Engineer: The target is a nucleotidyltransferase family protein from unclassified Elusimicrobiota, possibly just one domain of it: MDLKKTLALLVGEFDRNGVPYAVIGGFAMGALGVPRSTLDLDFLVASDALGRVEPIMLSLGYQKVFSSENVSQYVSPSPQMGEVDFLHAFRPISLRMLAEAAAVPVFGQDAQVKVLKAEDIIGLKLQSIANNPDRQAKDGLDIEELMKRRKLDWEALRTYFELFGMSERFMELRSRYAGK

The starting design is a 93-residue minibinder: MTSEERRKALRRLFKSLELNFNFFVFNYTADSKSEDSPEDFKDALEELFEEIDRLIDRFVKDNFDFSSDEKKEFKEALKELQRRLDRALRRRR

This is the structural model for those sequences.
Amino acid sequence: MDLKKTLALLVGEFDRNGVPYAVIGGFAMGALGVPRSTLDLDFLVASDALGRVEPIMLSLGYQKVFSSENVSQYVSPSPQMGEVDFLHAFRPISLRMLAEAAAVPVFGQDAQVKVLKAEDIIGLKLQSIANNPDRQAKDGLDIEELMKRRKLDWEALRTYFELFGMSERFMELRSRYAGK
Amino acid sequence: MTSEERRKALRRLFKSLELNFNFFVFNYTADSKSEDSPEDFKDALEELFEEIDRLIDRFVKDNFDFSSDEKKEFKEALKELQRRLDRALRRRR
């Protein structure tokens, strides 16, 4: 899969069509300074823009293979385009996450891509861990790598950790990684 | 459908269901500004389970040649997803 070309194509179409989006998942980790090998593209998109997303995806040769109120998933028979997943933002928390996403210059520097804030990426990963503790090895590592490499809003992080019942883990991580 | 194609379709379905469940719980439990009533959350949860049931029924119909062992593994995986949902919802109250 040529991930960078596919991302640039999709973001160009989303921008032209006024689709509010933010990149999440493995590419977002890389954009935030934590290199990741990833095979999928993952987005948060405004739920009321889904009527504009689907025609774009179909015109690019994708097939929708899953759809619900919360998520949609597309696959392409072309090996270079792969799989694209969408989380649908329609609740205040996810709409706020979209609104606070930051534009990041991509390869070539003539284009920018919206990426979720590191704190919100951590929030999504904490939910993954809470749902499936087997995710702790991978998502926990990703969280710690962000904490090592970025100046984070530790009050926002406290809120997420407390909401997921992980206050003891938060105190340990803050003790280890928080600094001026 | 070959056995490999069937396994790939099953893996994709479970990824889709887990992603759907995970983001639903995030949307309803990570919102510190939420003013949802207990009835609103209960209604949303019932809609989620109804949607999951419909997706499962469609998948089984489209892949009717699953062996009884494959159907049993599928049902056990769904029960595990349900147990994870129940755990996450207890934190919500």

What does the site look like?

Analyst: The binder's first helix lies across target strands bearing Phe66, Gln73 and Asp85, and reaches the loop residue Arg91 and helices bearing Ile93, Leu124 and Phe164. All structures and binding outcomes here are computed, not measured. Each step is compared with the best design so far, the incumbent.

Engineer: True or false: Y28E would boost the binder's affinity.

Analyst: True, predicted affinity goes up. In the first helix, Tyr28 rests against the target's Arg91, whereas Glu28 forms a salt bridge with it, replacing one from the binder's Asp36. Charge pairing plausibly helps, though the binder's Thr29 also gains contact with the target's Leu163 and Phe164. This becomes the incumbent.

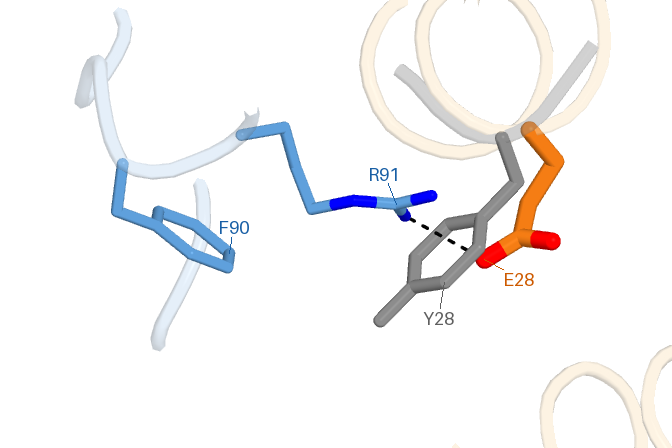
Y28E near the target's Phe90 and Arg91, with the old side chain gray, the new one orange and target residues blue. Dashes in these pictures mark polar contacts in a single prediction; the discussion ignores those that don't recur across predictions.

Engineer: Should F24N with F26V be avoided?

Analyst: Yes, predicted binding drops sharply. The binder's Phe24 only grazes the target's Asn70, but Phe26 fills a largely hydrophobic pocket including Ile93, Met97, Leu124, Tyr160 and Phe164. The variant has no reliable bound arrangement. Valine probably underfills the pocket, though either edit could be responsible.

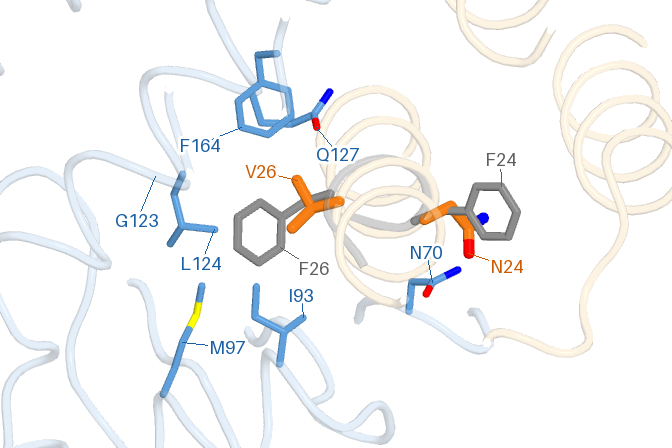
F26V and F24N with the target's Asn70, Ile93, Met97, Leu124 and Phe164.

Engineer: How does V25N with R84T look for binding?

Analyst: Poor; modelled binding deteriorates badly. Val25 lies against the target's Gln127, and Arg84, in the binder's third helix, against Asn131 and Asn132. The new side chains cannot be placed with confidence. Asparagine is polar and a mediocre helix former, so it may unsettle the segment beside Phe26.

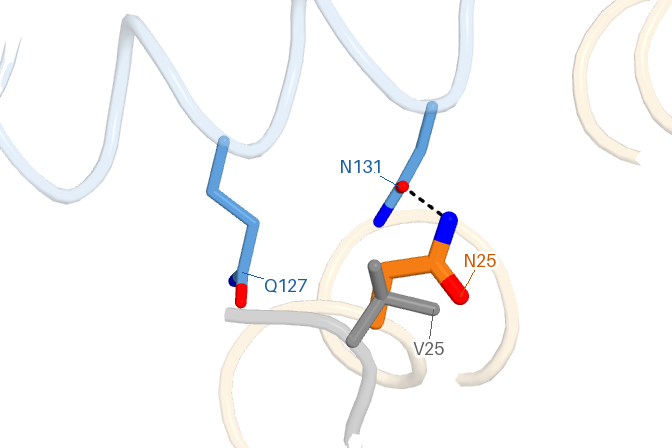
V25N beside the target's Gln127 and Asn131.

Engineer: Do F23H, F26L and D31N together strengthen the binder's hold?

Analyst: No, predicted binding gets far weaker, with no dependable docking. In the incumbent, Phe23 meets the target's Leu44, Leu87, His88 and Leu124, Phe26 fills its pocket, and Asp31 pairs with Arg91. A more polar ring, a smaller side chain and a lost charge could each contribute.

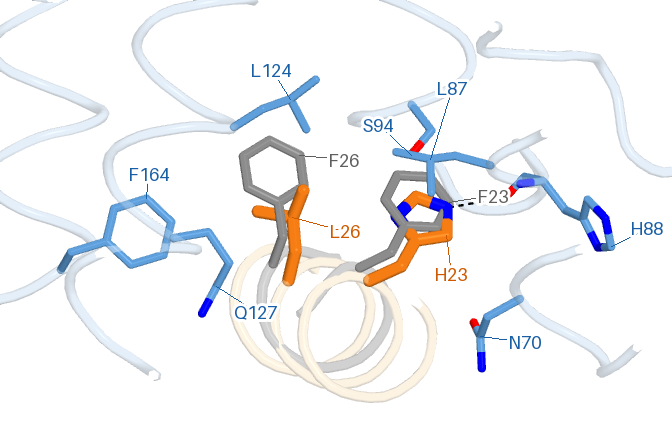
F26L and F23H among the target's Leu87, His88, Leu124 and Phe164.

Engineer: True or false: S16R with L55F would raise affinity.

Analyst: False; computed affinity goes down. Arg16 keeps serine's contact with the target's Phe66 and its hydrogen bond to Gln73. But Phe55, in the second helix, loses leucine's contact with Phe66, and the binder's Leu13 and Leu17 lose theirs too. The added bulk may disrupt packing around that ring.

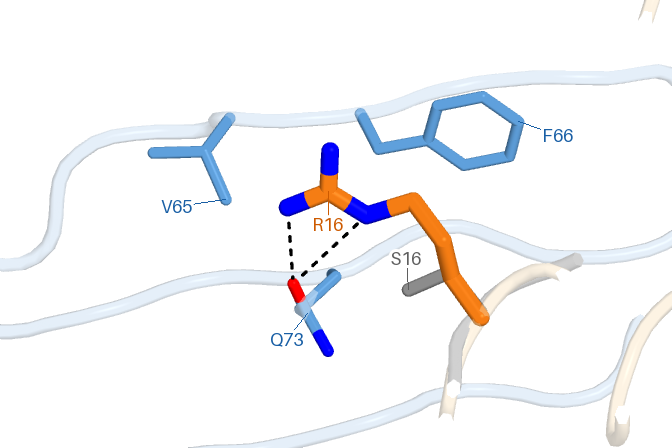
S16R near the target's Val65, Phe66 and Gln73.

Engineer: Should L13F with L19A be avoided?

Analyst: No, the pair boosts predicted binding and joins the incumbent. Phe13, like leucine, sits against the target's Phe66. Leu19 touches the target's Val71 and Asp85, while Ala19 just brushes Val71. Aromatic packing may help, as may withdrawing a greasy group from beside an acid; the effects are not separated.

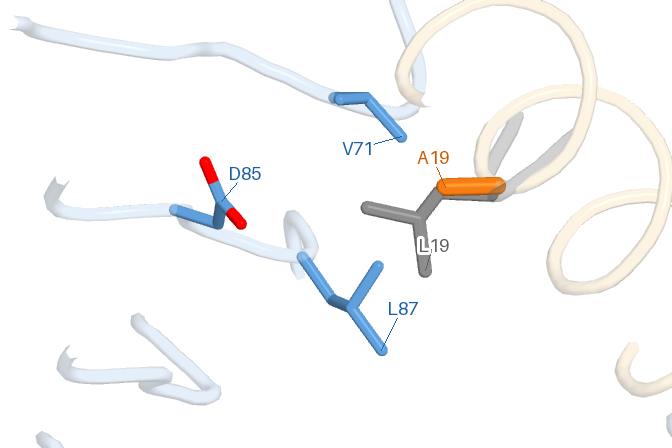
L19A facing the target's Val71, Asp85 and Leu87.

Engineer: How do N27D, E28F and R87E look together?

Analyst: Unremarkable, with modelled binding unchanged. Asp27 keeps asparagine's hydrogen bond to the target's Ser94 and adds one to its backbone. Phe28 trades the Arg91 salt bridge for packing, and the binder's Glu87 loses arginine's bond to the target's Asn131 backbone. Gains and losses may cancel, and the incumbent stays.

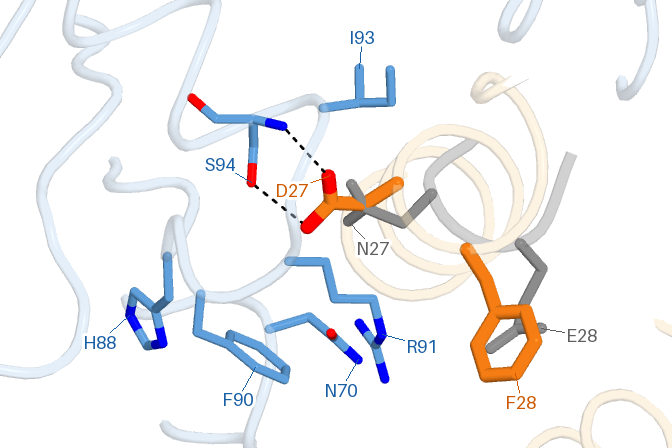
N27D and E28F around the target's Phe90, Arg91 and Ser94.

Engineer: Does D31Q strengthen the binder's grip?

Analyst: No, predicted binding stays roughly where it is. Asp31 pairs with the target's Arg91, lies against Pro92 and Ile93, and hydrogen-bonds to the Ile93 backbone. Gln31 merely skims Arg91 and Pro92. Those contacts seem dispensable, perhaps because the binder's Glu28 still pairs with Arg91.

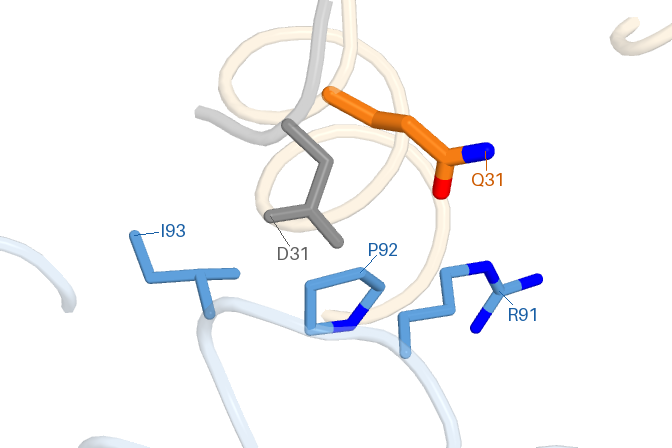
D31Q beside the target's Arg91, Pro92 and Ile93.

Engineer: True or false: T29V would boost affinity.

Analyst: False; computed affinity stays level. Threonine and valine have similar shapes, and both rest on the target's Leu163 and Phe164. Swapping the hydroxyl for a methyl apparently adds little at this edge of the hydrophobic patch.

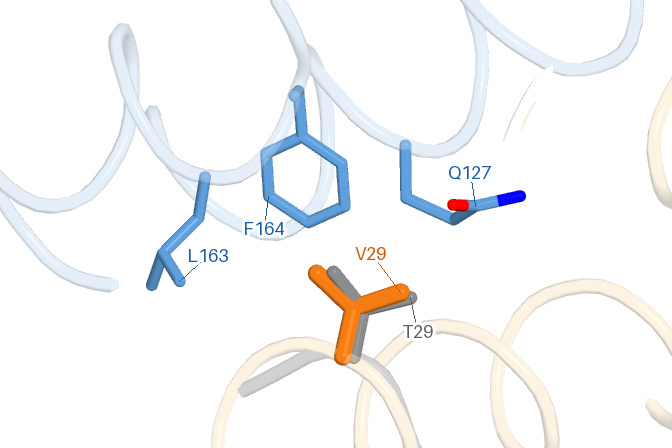
T29V near the target's Gln127, Leu163 and Phe164.

Engineer: Should R11E, N20D and R84V together be avoided?

Analyst: Not necessarily; they are predicted to be neutral. Glu11 gives up arginine's salt bridge with the target's Glu83. Asp20 retains asparagine's hydrogen bonds to Ser68 and Asn70, though not its contact with Val71. Val84 touches Asn131 but no longer Asn132. Preserving those hydrogen bonds may be what matters.

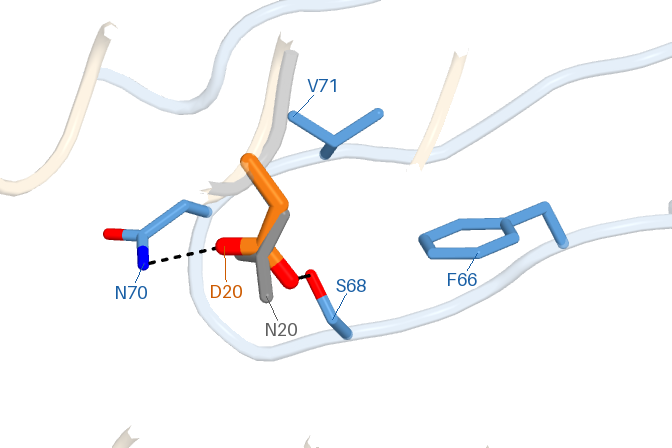
N20D with the target's Phe66, Ser68, Asn70 and Val71.

Engineer: How does R84A look alone?

Analyst: Unremarkable; modelled binding holds steady. Arginine leans on the target's Asn131 and Asn132, while alanine scarcely reaches Asn131. The long side chain seems unnecessary, which makes V25N the likelier cause of the earlier collapse with R84T.

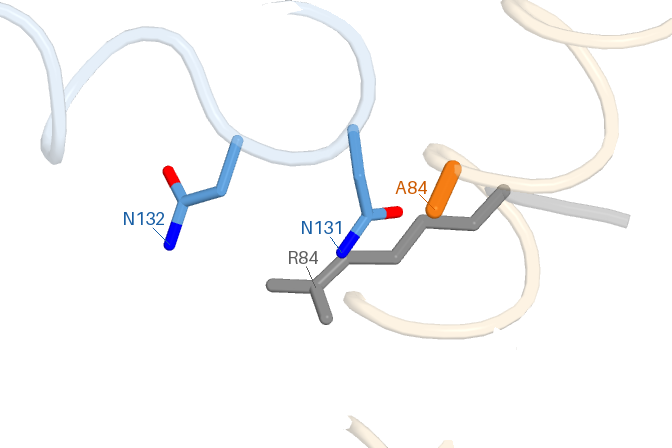
R84A opposite the target's Asn131 and Asn132.

Engineer: Does T29D tighten the hold?

Analyst: No, predicted binding barely moves. Asp29 keeps threonine's contact with the target's Phe164 but loses Leu163. Tolerance of both valine and a charge suggests this position is partly exposed to water.

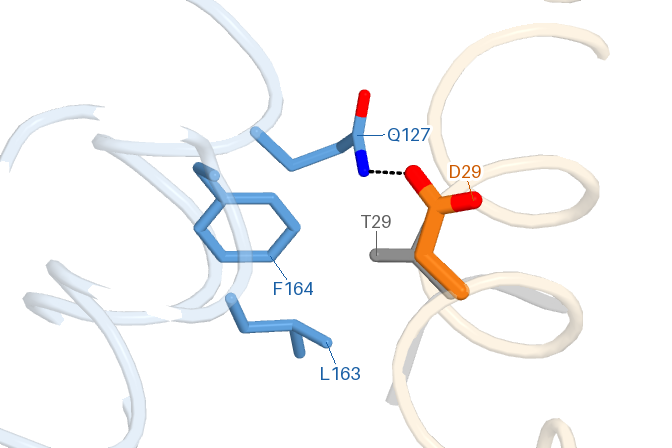
T29D near the target's Gln127, Leu163 and Phe164.

Engineer: True or false: F13L with N20H would raise affinity.

Analyst: False; computed affinity falls. The restored Leu13 still touches the target's Phe66. His20 keeps asparagine's hydrogen bond to Ser68 but loses the one to Asn70, and the binder's Glu51 lets go of Ser68 and the Glu69 backbone. Histidine may crowd this turn, though losing the Phe13 ring could also explain it.

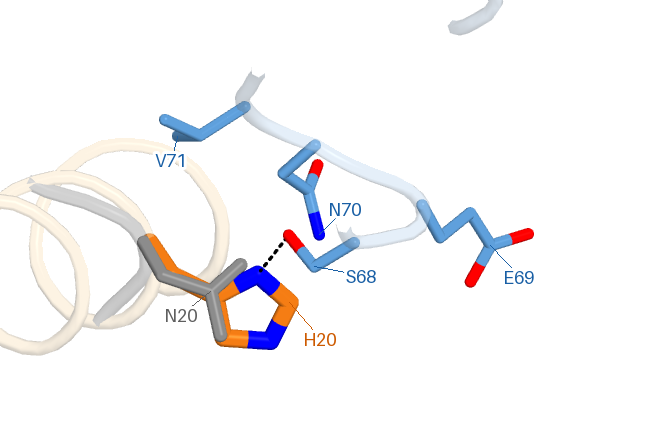
N20H beside the target's Ser68, Glu69, Asn70 and Val71.

Engineer: Should F21T be avoided?

Analyst: Not necessarily; it is neutral in the prediction. Phe21 rests on the target's Asn131, which threonine hardly reaches. A ring probably gains little from that polar surface. The binder's Asn20 also loses its bond to the target's Asn70, so that loss alone seems tolerable.

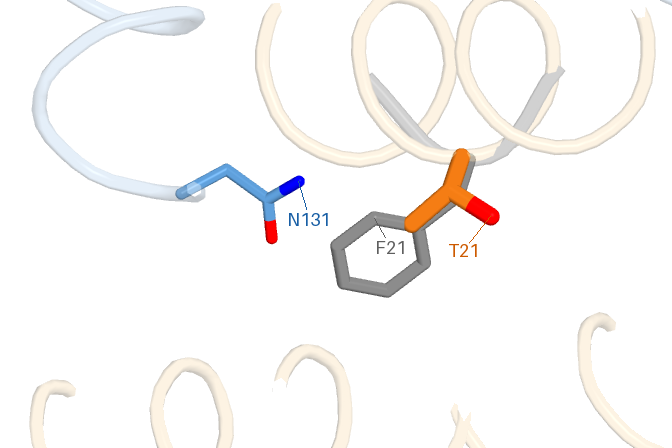
F21T next to the target's Asn131.

Engineer: How does R12W look?

Analyst: Unremarkable, with no real change in expected binding. Tryptophan keeps arginine's contacts with the target's Gln73 and Val75 and drops Glu83. This strand surface seems to accept either large side chain, charged or not.

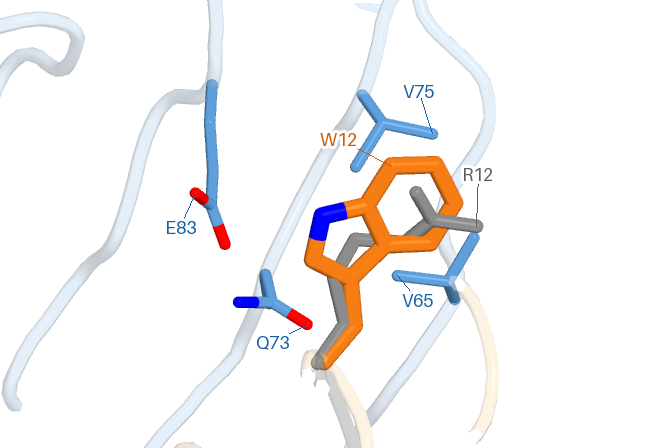
R12W over the target's Val65, Gln73, Val75 and Glu83.

Engineer: Does R11E with R84Q strengthen the binder's hold?

Analyst: No, modelled binding stays about the same. Glu11 again forfeits the salt bridge to the target's Glu83, and Gln84 only grazes Asn131, where arginine meets both Asn131 and Asn132. Both binder arginines appear peripheral.

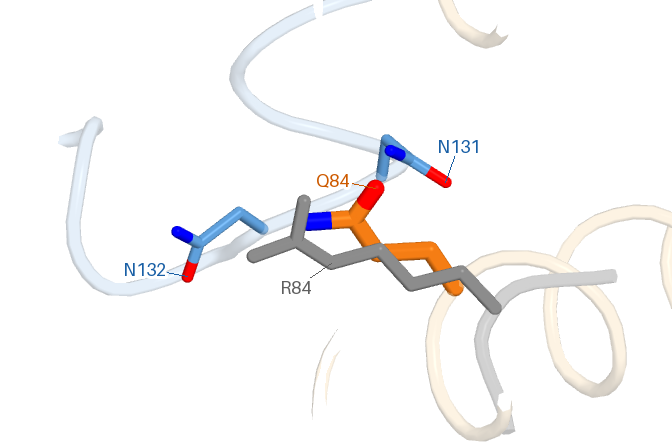
R84Q near the target's Asn131 and Asn132.

Engineer: True or false: S16N, K61E and R92Y together would boost affinity.

Analyst: True, predicted affinity rises, giving a new incumbent. Asn16 keeps serine's contact with the target's Phe66 and hydrogen bond to Gln73, and now also nestles against Gln73. The binder's Arg12 takes over from Lys15 in pairing with the target's Glu83. Binder positions 61, in the second helix, and 92, in the tail, make no lasting target contact before or after. Asparagine's closer fit is a plausible cause, but it is not isolated.

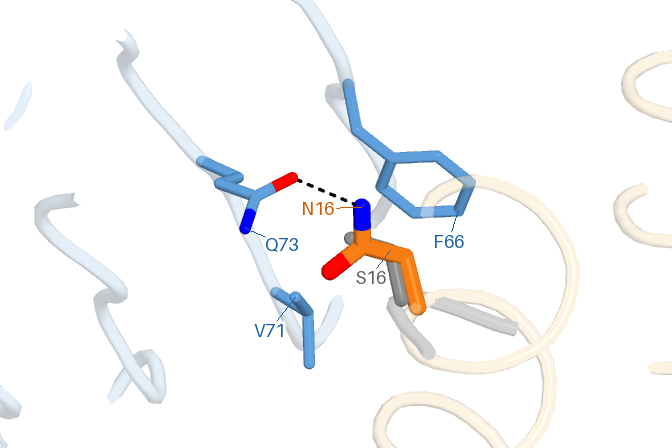
S16N with the target's Phe66, Val71 and Gln73.

Engineer: Which design is best overall?

Analyst: That one, carrying L13F, S16N, L19A, Y28E, K61E and R92Y. It is predicted to bind far better than the start, with a confidently modelled interface: MTSEERRKALRRFFKNLEANFNFFVFNETADSKSEDSPEDFKDALEELFEEIDRLIDRFVEDNFDFSSDEKKEFKEALKELQRRLDRALRRYR

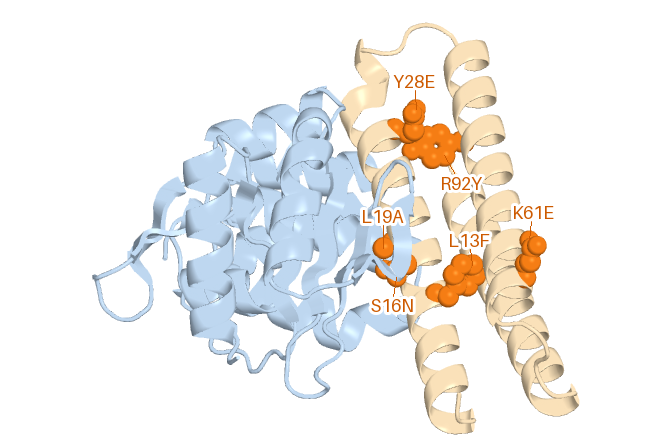
The final complex, with the target pale blue, the binder pale orange and side chains that differ from the start as orange spheres.

Engineer: What does this target want from a binder?

Analyst: The predictions favor a first helix with Phe23 against the target's Leu44, Leu87 and Leu124, Phe26 in the pocket by Ile93 and Phe164, and Val25 against Gln127. Every variant altering these binder residues fares far worse, though always with accompanying edits, so avoid smaller or more polar replacements.

They also favor the binder's Phe13, Leu17 and Leu55 around the target's Phe66, a small residue at 19, and compact hydrogen-bonding side chains at 16 and 20. Be wary of Arg16 with Phe55, and His20 with Leu13. Near the target's Arg91, glutamate at binder position 28 is favored over tyrosine. Binder positions 11, 12, 21, 29, 31 and 84 accept varied chemistry with little predicted gain or loss.